# Mutating an antibody against a Trebonia NifU family protein

A methionine on the first helix of the target, a NifU family protein from Trebonia, lay where heavy-chain and light-chain loops of an antibody Fv met. Around it were hydrophobic helix faces and an acidic, cysteine-containing loop. All structures and binding effects described here were computed, and none was measured.

Target sequence, possibly a single domain: MQDIASMLAADGYNLAVEELGHRVALTVSPGPEACEDCLVPKDVFRGIAAHQLGIEGDLIDITYPADLPGYQGSTH

Starting antibody: VH: QVQLVQSGAEVKKPGASVKVSCKASGYTSTNLYMHWVRQAPGQGLEWMGEIRIRYGTTNYNEKFNTRVTMTRDTSTSTVYMELSSLRSEDTAVYYCVLQPGAFGNRDKIYWGQGTTVTVSS VL: DIQLTQSPSFLSASVGDRVTITCSASTSVIFFEWYQQKPGKAPKLLIYTASYLASGVPSRFSGSGSGTEFTLTISSLQPEDFATYYCHQSDLSSSTFGQGTKLEIK

Backbone model:
Amino acid sequence: MQDIASMLAADGYNLAVEELGHRVALTVSPGPEACEDCLVPKDVFRGIAAHQLGIEGDLIDITYPADLPGYQGSTH
Amino acid sequence: QVQLVQSGAEVKKPGASVKVSCKASGYTSTNLYMHWVRQAPGQGLEWMGEIRIRYGTTNYNEKFNTRVTMTRDTSTSTVYMELSSLRSEDTAVYYCVLQPGAFGNRDKIYWGQGTTVTVSS
Amino acid sequence: DIQLTQSPSFLSASVGDRVTITCSASTSVIFFEWYQQKPGKAPKLLIYTASYLASGVPSRFSGSGSGTEFTLTISSLQPEDFATYYCHQSDLSSSTFGQGTKLEIK
């Protein structure tokens, strides 16, 4: 997951990873210079993350910027 | 429509330098990477490096690190790749390749038409 | 440096055949693509992120695999599919192509 976090940081995003028992929660939050159209679709991210974590994709919960309270960016 | 238009073919002598341009239009992303990929006659594809257009920062393949320089001119939406101390082995087609973001959706990668560089005596 | 090794390097096949090309990475990769290239043309993206079909690409093309082992399959070969195929990986620090697989008509 560290390589993915570095890529997201290069695009202006912060990745938070939380282990909740057998599940993993991934939260992508925008910084000031976030590239709004630089995110893969959630299903693509789930596949990449599932491989990197070695777990089933349905055990991964993904929160994107548009899901966050107070999000004001583009809906693209 | 995203378009990448590269400068025309070049014929150079060994020891010279070549500077290939790639003009980009029709994109909307703010964090673009421009890659350069070359292909010698009858050979495979070889990644040379990249420039992060927003900041002008570069990352070069170690094979080319001492000879390649990538720059951009944001006012003209143009990226340049300069290869110095040319050898006959540098004879190739040089492609620019636009990538939207580091973790962006890969189905939005675009290739230029290619620039043939011939290095001969 | 991540190395990508394609197998086979050369393949002769007939129209209608099922064709499989493999690519092995020296270490686990994040983004993985398959490209098709015809003589005198820039490479054309077929498969992105290991298994997703690029826009406008026929459904007879499919990709599978993860980590270090990847496969491109053409379910029923067509005359326009005779080309050279390249695998590709990228991460923040590098981009690597396989050596290519030339697919010729038998």

Residues are numbered sequentially along each chain, not by an antibody scheme. Each round was compared with the reference, the best design up to that point.

## Round 1: heavy-chain Tyr33 to Arg and Gly101 to Asn

Heavy-chain Tyr33 to Arg in CDR-H1, together with Gly101 to Asn in CDR-H3, ranked lower than the starting design. Both original residues had only grazed the target. Arg33 formed a salt bridge with target Asp11, while Asn101 pressed against target Asp11 and Cys38 and hydrogen-bonded to the latter's backbone.

Despite further gains nearby, heavy-chain Thr28 and Ser29 lost their hydrogen bonds to target Asp37, and heavy-chain Asn31 lost its bond to the target Ala10 backbone. The new contacts may have displaced CDR-H1, though neither mutation could be blamed individually.

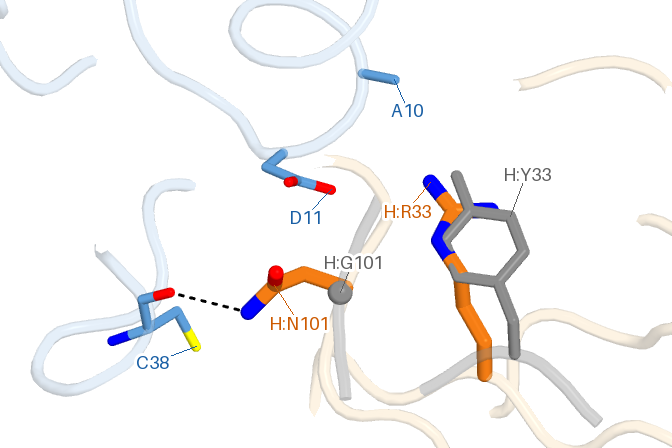
Heavy-chain Tyr33 to Arg and Gly101 to Asn beside target Ala10, Asp11 and Cys38, with old side chains gray, new ones orange and target residues blue. In every panel, a dashed line is a polar contact in that particular model; the description keeps to bonds found in a majority of the models.

## Round 2: heavy-chain Gly101 to Val

With heavy-chain Gly101 to Val alone, computed binding went down sharply. Valine rested against target Asp11 and Cys38, but the same CDR-H1 hydrogen bonds disappeared. Glycine takes little room and permits unusual backbone angles, and this loop probably needed one or both properties.

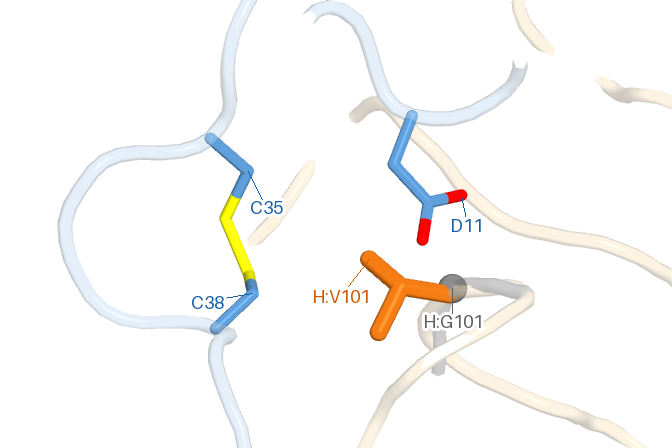
Heavy-chain Gly101 to Val near target Asp11, Cys35 and Cys38.

## Round 3: light-chain Tyr52 to Lys

Light-chain Tyr52 to Lys, in CDR-L2, left predicted binding about the same. Lysine preserved the tyrosine's contact with target Val44 and added a salt bridge to target Asp43, while heavy-chain Gly104 lost its backbone hydrogen bond to target Cys38. Gain and loss may have cancelled, and the reference kept its tyrosine.

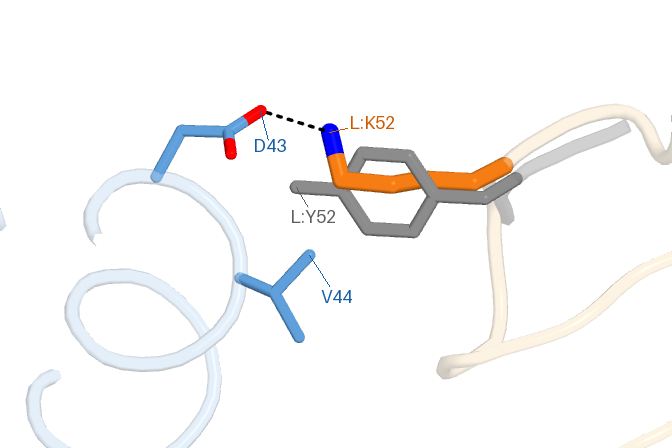
Light-chain Tyr52 to Lys beside target Asp43 and Val44.

## Round 4: heavy-chain Arg54 to Phe and light-chain Leu92 to His

Combining heavy-chain Arg54 to Phe with light-chain Leu92 to His made little difference to the ranking and was not retained. In CDR-H2, Arg54 had held target Glu33 through a salt bridge and a hydrogen bond to its backbone. In CDR-L3, Leu92 had lain against target Ser6 and Met7. Neither replacement made a steady contact.

Other contacts shifted, with light-chain Ile30 reaching target Ile48 and light-chain Asp91 reaching target Met7. Either these compensated or the lost contacts had contributed little.

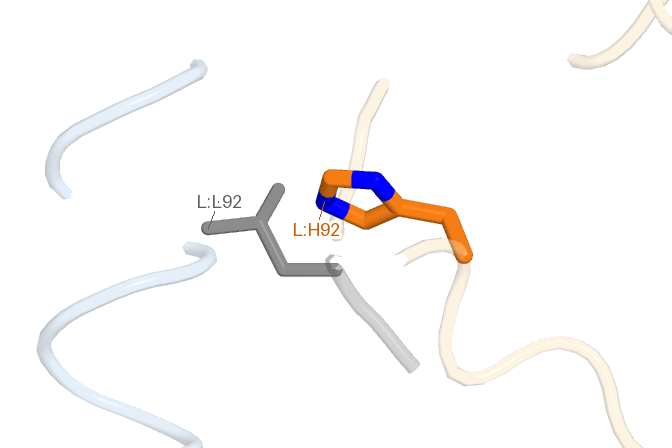
Light-chain Leu92 to His, with the old binder superimposed on the new pose and no target residue near enough to draw.

## Round 5: heavy-chain Phe103 to Val

Heavy-chain Phe103 to Val was predicted to weaken binding. This CDR-H3 ring had occupied a hydrophobic pocket formed by target Ile4, Met7, Leu8, Val40, Phe45 and Ile48. Valine kept the backbone hydrogen bond to target Asp11 but, of the pocket residues, reached only Met7 and Leu8. Neighbouring residues gained hydrogen bonds, while those from CDR-H1 to target Asp37 vanished. Valine apparently fitted the pocket less well than the ring.

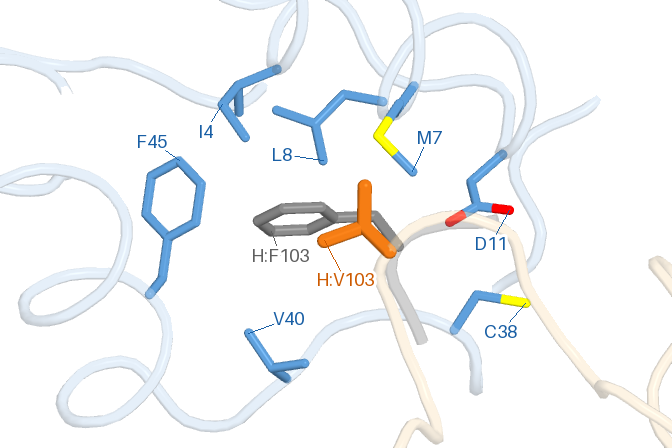
Heavy-chain Phe103 to Val among target Ile4, Met7, Leu8, Asp11, Cys38, Val40 and Phe45.

## Round 6: heavy-chain Ser29 to Ala and Asn105 to Glu

The modelled interaction got stronger with heavy-chain Ser29 to Ala and Asn105 to Glu, and both entered the reference. Ala29 gave up the serine's hydrogen bond to target Asp37 and merely brushed that loop. In CDR-H3, Glu105 touched target Val40 as well as Pro41, which the asparagine had already contacted.

Heavy-chain Phe103 also gained a backbone-to-backbone hydrogen bond with target Val40. A better-seated CDR-H3 was a plausible explanation, but the pairing left the credit unassigned.

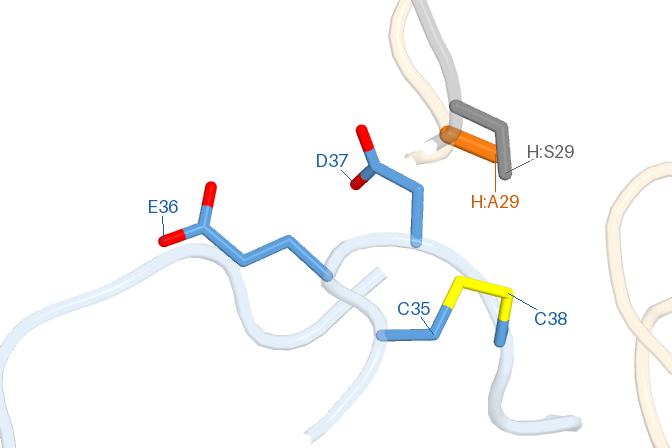
Heavy-chain Ser29 to Ala beside target Cys35, Glu36, Asp37 and Cys38.

## Round 7: heavy-chain Ala29 to Ser and light-chain Asp91 to Thr

Heavy-chain Ala29 to Ser, paired with light-chain Asp91 to Thr, ranked about level with the reference, which stayed unchanged. The restored serine did not recover its hydrogen bond to target Asp37. Thr91, like the aspartate, scarcely reached target Met7, although light-chain Ile30 gained contact with target Ile4. Position 29 seemed to matter little here, unless the mutations offset each other.

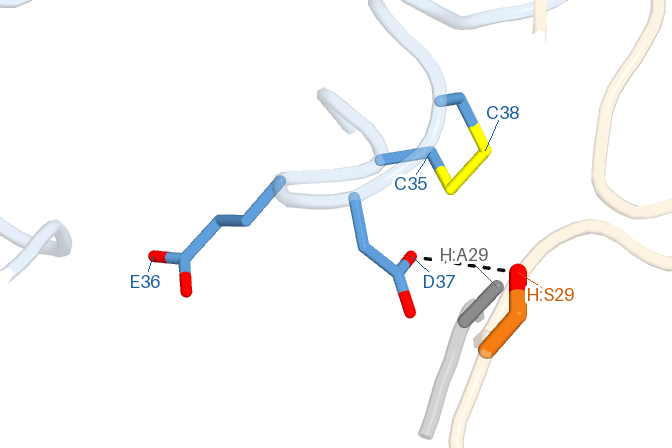
Heavy-chain Ala29 to Ser near target Cys35, Glu36, Asp37 and Cys38.

## Round 8: light-chain Ser90 to Tyr

Light-chain Ser90 to Tyr, in CDR-L3, was predicted to stabilize the complex and was carried forward. Serine had made only glancing contact with target Met7, whereas tyrosine packed against it. Light-chain Leu92 also reached target Ala10, though heavy-chain Glu105 left target Val40. Aromatic rings pair well with methionine's flexible, sulfur-containing side chain, so covering Met7 more fully probably explained the gain.

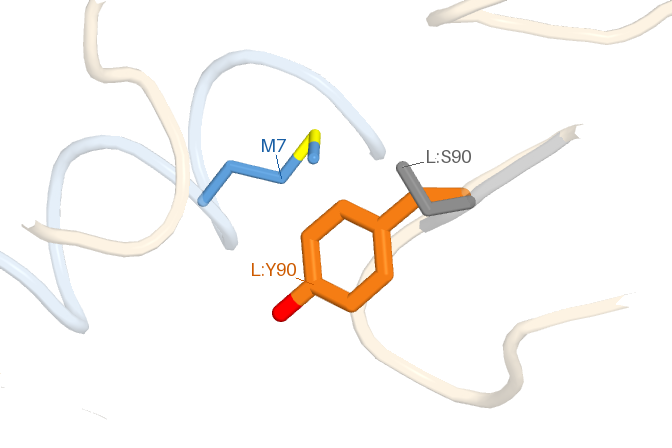
Light-chain Ser90 to Tyr beside target Met7.

## Round 9: heavy-chain Asn31 to Asp

Computed binding fell when heavy-chain Asn31 was changed to Asp. The CDR-H1 asparagine had hydrogen-bonded to target Asp11 and the Ala10 backbone. Aspartate kept the contact with target Cys35 but lost those bonds and put a negative charge close to Asp11. With the shape nearly unchanged, repulsion and the missing amide donor were the likely causes. A new backbone bond between heavy-chain Thr30 and target Glu36 did not make up the difference.

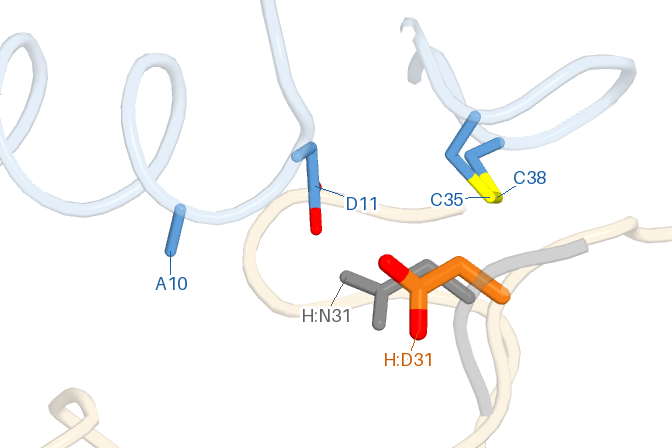
Heavy-chain Asn31 to Asp among target Ala10, Asp11, Cys35 and Cys38.

## Round 10: light-chain Asp91 to Lys

Light-chain Asp91 to Lys ranked higher and became part of the reference. Where aspartate had hardly touched target Met7, lysine lay along both Met7 and Asp3 and formed a salt bridge with Asp3. Light-chain Ile30 also gained contact with target Ile4.

Threonine had brought no evident gain in round 7, despite removing the negative charge and producing the same Ile30 contact. That comparison involved another mutation, but it suggested that lysine's reach and positive charge were what helped.

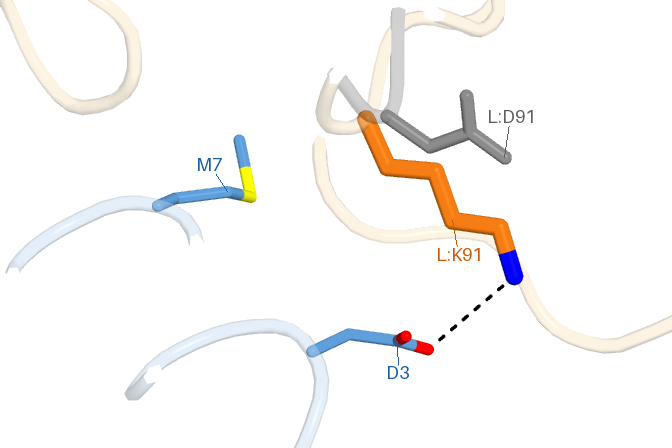
Light-chain Asp91 to Lys beside target Asp3 and Met7.

## Round 11: heavy-chain Gly104 to Tyr

Heavy-chain Gly104 to Tyr was predicted to destabilize the complex. Tyrosine leaned on target Cys38 and hydrogen-bonded to the target Asp37 backbone, but the glycine's backbone bond to Cys38 disappeared. Heavy-chain Phe103 and light-chain Phe31 also lost their respective backbone bond and packing with target Val40. The bulky ring probably disturbed the close approach of CDR-H3 to the target loop.

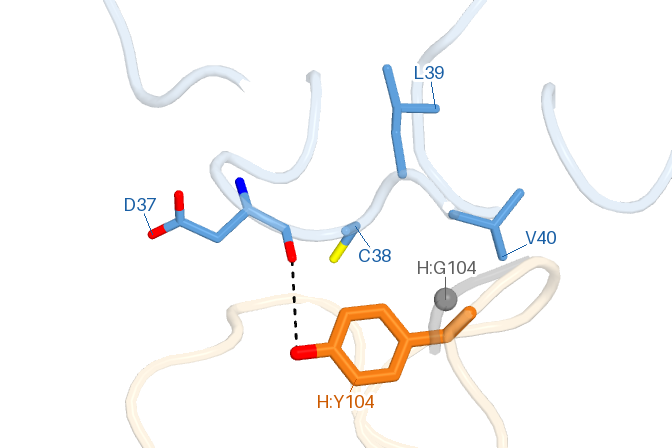
Heavy-chain Gly104 to Tyr near target Asp37, Cys38, Leu39 and Val40.

## Round 12: heavy-chain Tyr55 to Thr and light-chain Val29 to Phe

Heavy-chain Tyr55 to Thr with light-chain Val29 to Phe made the modelled interaction weaker. In CDR-H2, the shorter threonine lost the tyrosine's hydrogen bond to target Glu33. In CDR-L1, position 29 went from skimming target Gln52 to hydrogen-bonding with it through the binder's backbone. Light-chain Lys91 meanwhile stopped packing against target Asp3 and Met7. Either mutation, or both, could have caused the decline.

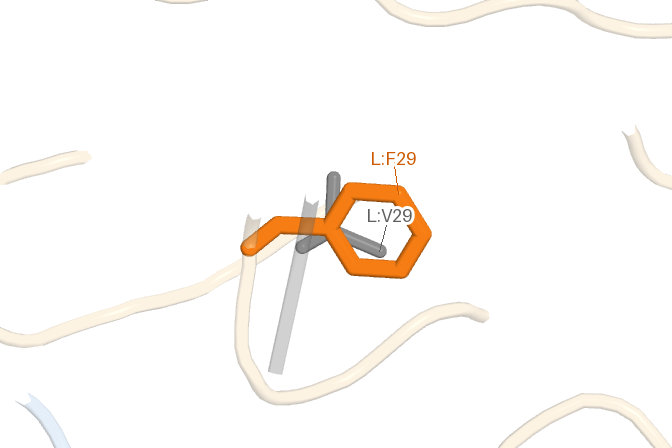
Light-chain Val29 to Phe, with no target residue close enough to show.

## Round 13: heavy-chain Phe103 to Lys

Heavy-chain Phe103 to Lys ranked far lower. The variant could not be placed confidently on the target, so its contacts could not be interpreted. Removing the ring and offering a charge to a hydrophobic pocket would both be expected to cost binding.

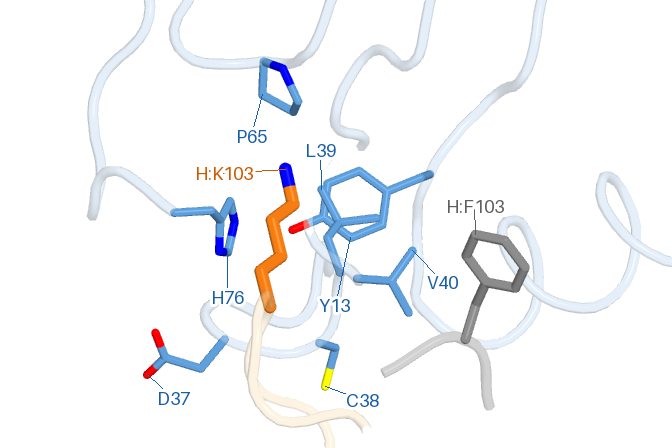
Heavy-chain Phe103 to Lys, with the variant overlaid on the earlier design's pose and target Tyr13, Asp37, Cys38, Leu39, Val40, Pro65 and His76 drawn.

## Round 14: heavy-chain Gly101 to Tyr

After heavy-chain Gly101 to Tyr, computed binding went down. Unlike glycine, the ring packed against target Cys35 and Cys38. However, heavy-chain Asn31 lost contact with Cys35, and heavy-chain Arg54 and Gly104 lost hydrogen bonds to the backbones of target Glu33 and Cys38, respectively. Every side chain tried here came with losses nearby. The smaller valine had produced a larger drop, albeit from an earlier reference, so backbone shape may have mattered alongside bulk.

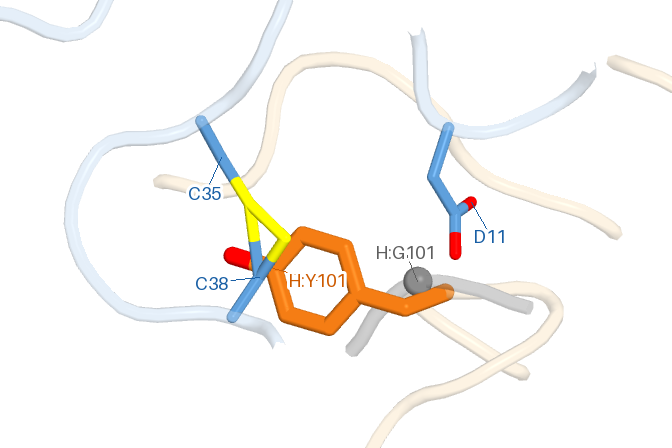
Heavy-chain Gly101 to Tyr near target Asp11, Cys35 and Cys38.

## Round 15: heavy-chain Phe103 to Leu

Heavy-chain Phe103 to Leu was predicted to weaken binding greatly. No reliable binding pose emerged, even though leucine is hydrophobic. Together, the substitutions here suggested that the pocket favored phenylalanine's broad, flat ring. The contacts did not explain why leucine suffered more than valine had in an earlier reference.

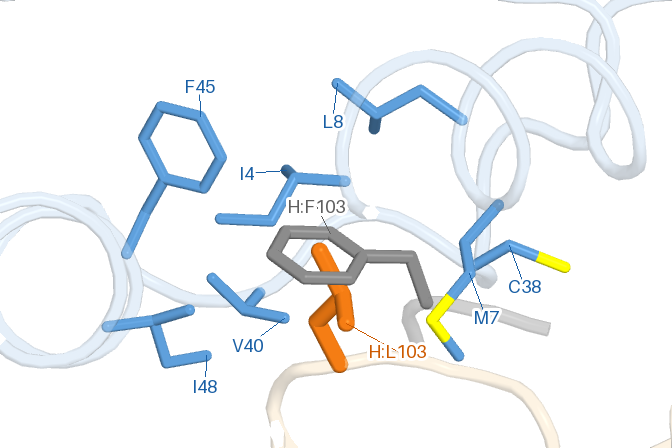
Heavy-chain Phe103 to Leu among target Ile4, Met7, Leu8, Cys38, Val40, Phe45 and Ile48.

## The final design

The best design was the reference established in round 10, carrying heavy-chain Ser29 to Ala and Asn105 to Glu, plus light-chain Ser90 to Tyr and Asp91 to Lys. It ranked far higher than the start, and its interface was predicted with confidence.

Final antibody: VH: QVQLVQSGAEVKKPGASVKVSCKASGYTATNLYMHWVRQAPGQGLEWMGEIRIRYGTTNYNEKFNTRVTMTRDTSTSTVYMELSSLRSEDTAVYYCVLQPGAFGERDKIYWGQGTTVTVSS VL: DIQLTQSPSFLSASVGDRVTITCSASTSVIFFEWYQQKPGKAPKLLIYTASYLASGVPSRFSGSGSGTEFTLTISSLQPEDFATYYCHQYKLSSSTFGQGTKLEIK

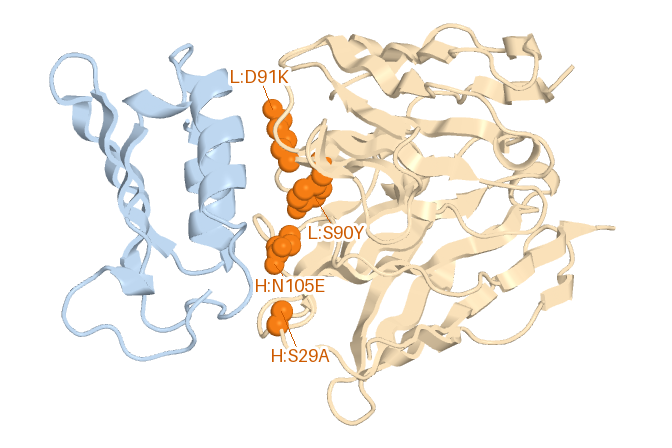
The whole final complex, with the target pale blue, the binder pale orange and side chains that differ from the start as orange spheres.

## What this target wants from a binder

The predictions favored heavy-chain Phe103 in the hydrophobic pocket, with glycines at heavy-chain 101 and 104 and close backbone pairing between CDR-H3 and target Cys38 and Val40. On the first helix, they favored an aromatic ring at light-chain 90 against target Met7, a long positive side chain at light-chain 91 for target Asp3, and a neutral hydrogen-bond donor at heavy-chain 31 for target Ala10 and Asp11. Heavy-chain Ala29 and Glu105 were favored as a pair, while evidence for keeping heavy-chain Tyr55 was less direct.

They argued against aliphatic or charged replacements for Phe103, side chains in place of those glycines, and negative charge beside target Asp11. Extra contacts, salt bridges included, were no guarantee of stronger predicted binding when existing ones were lost in exchange.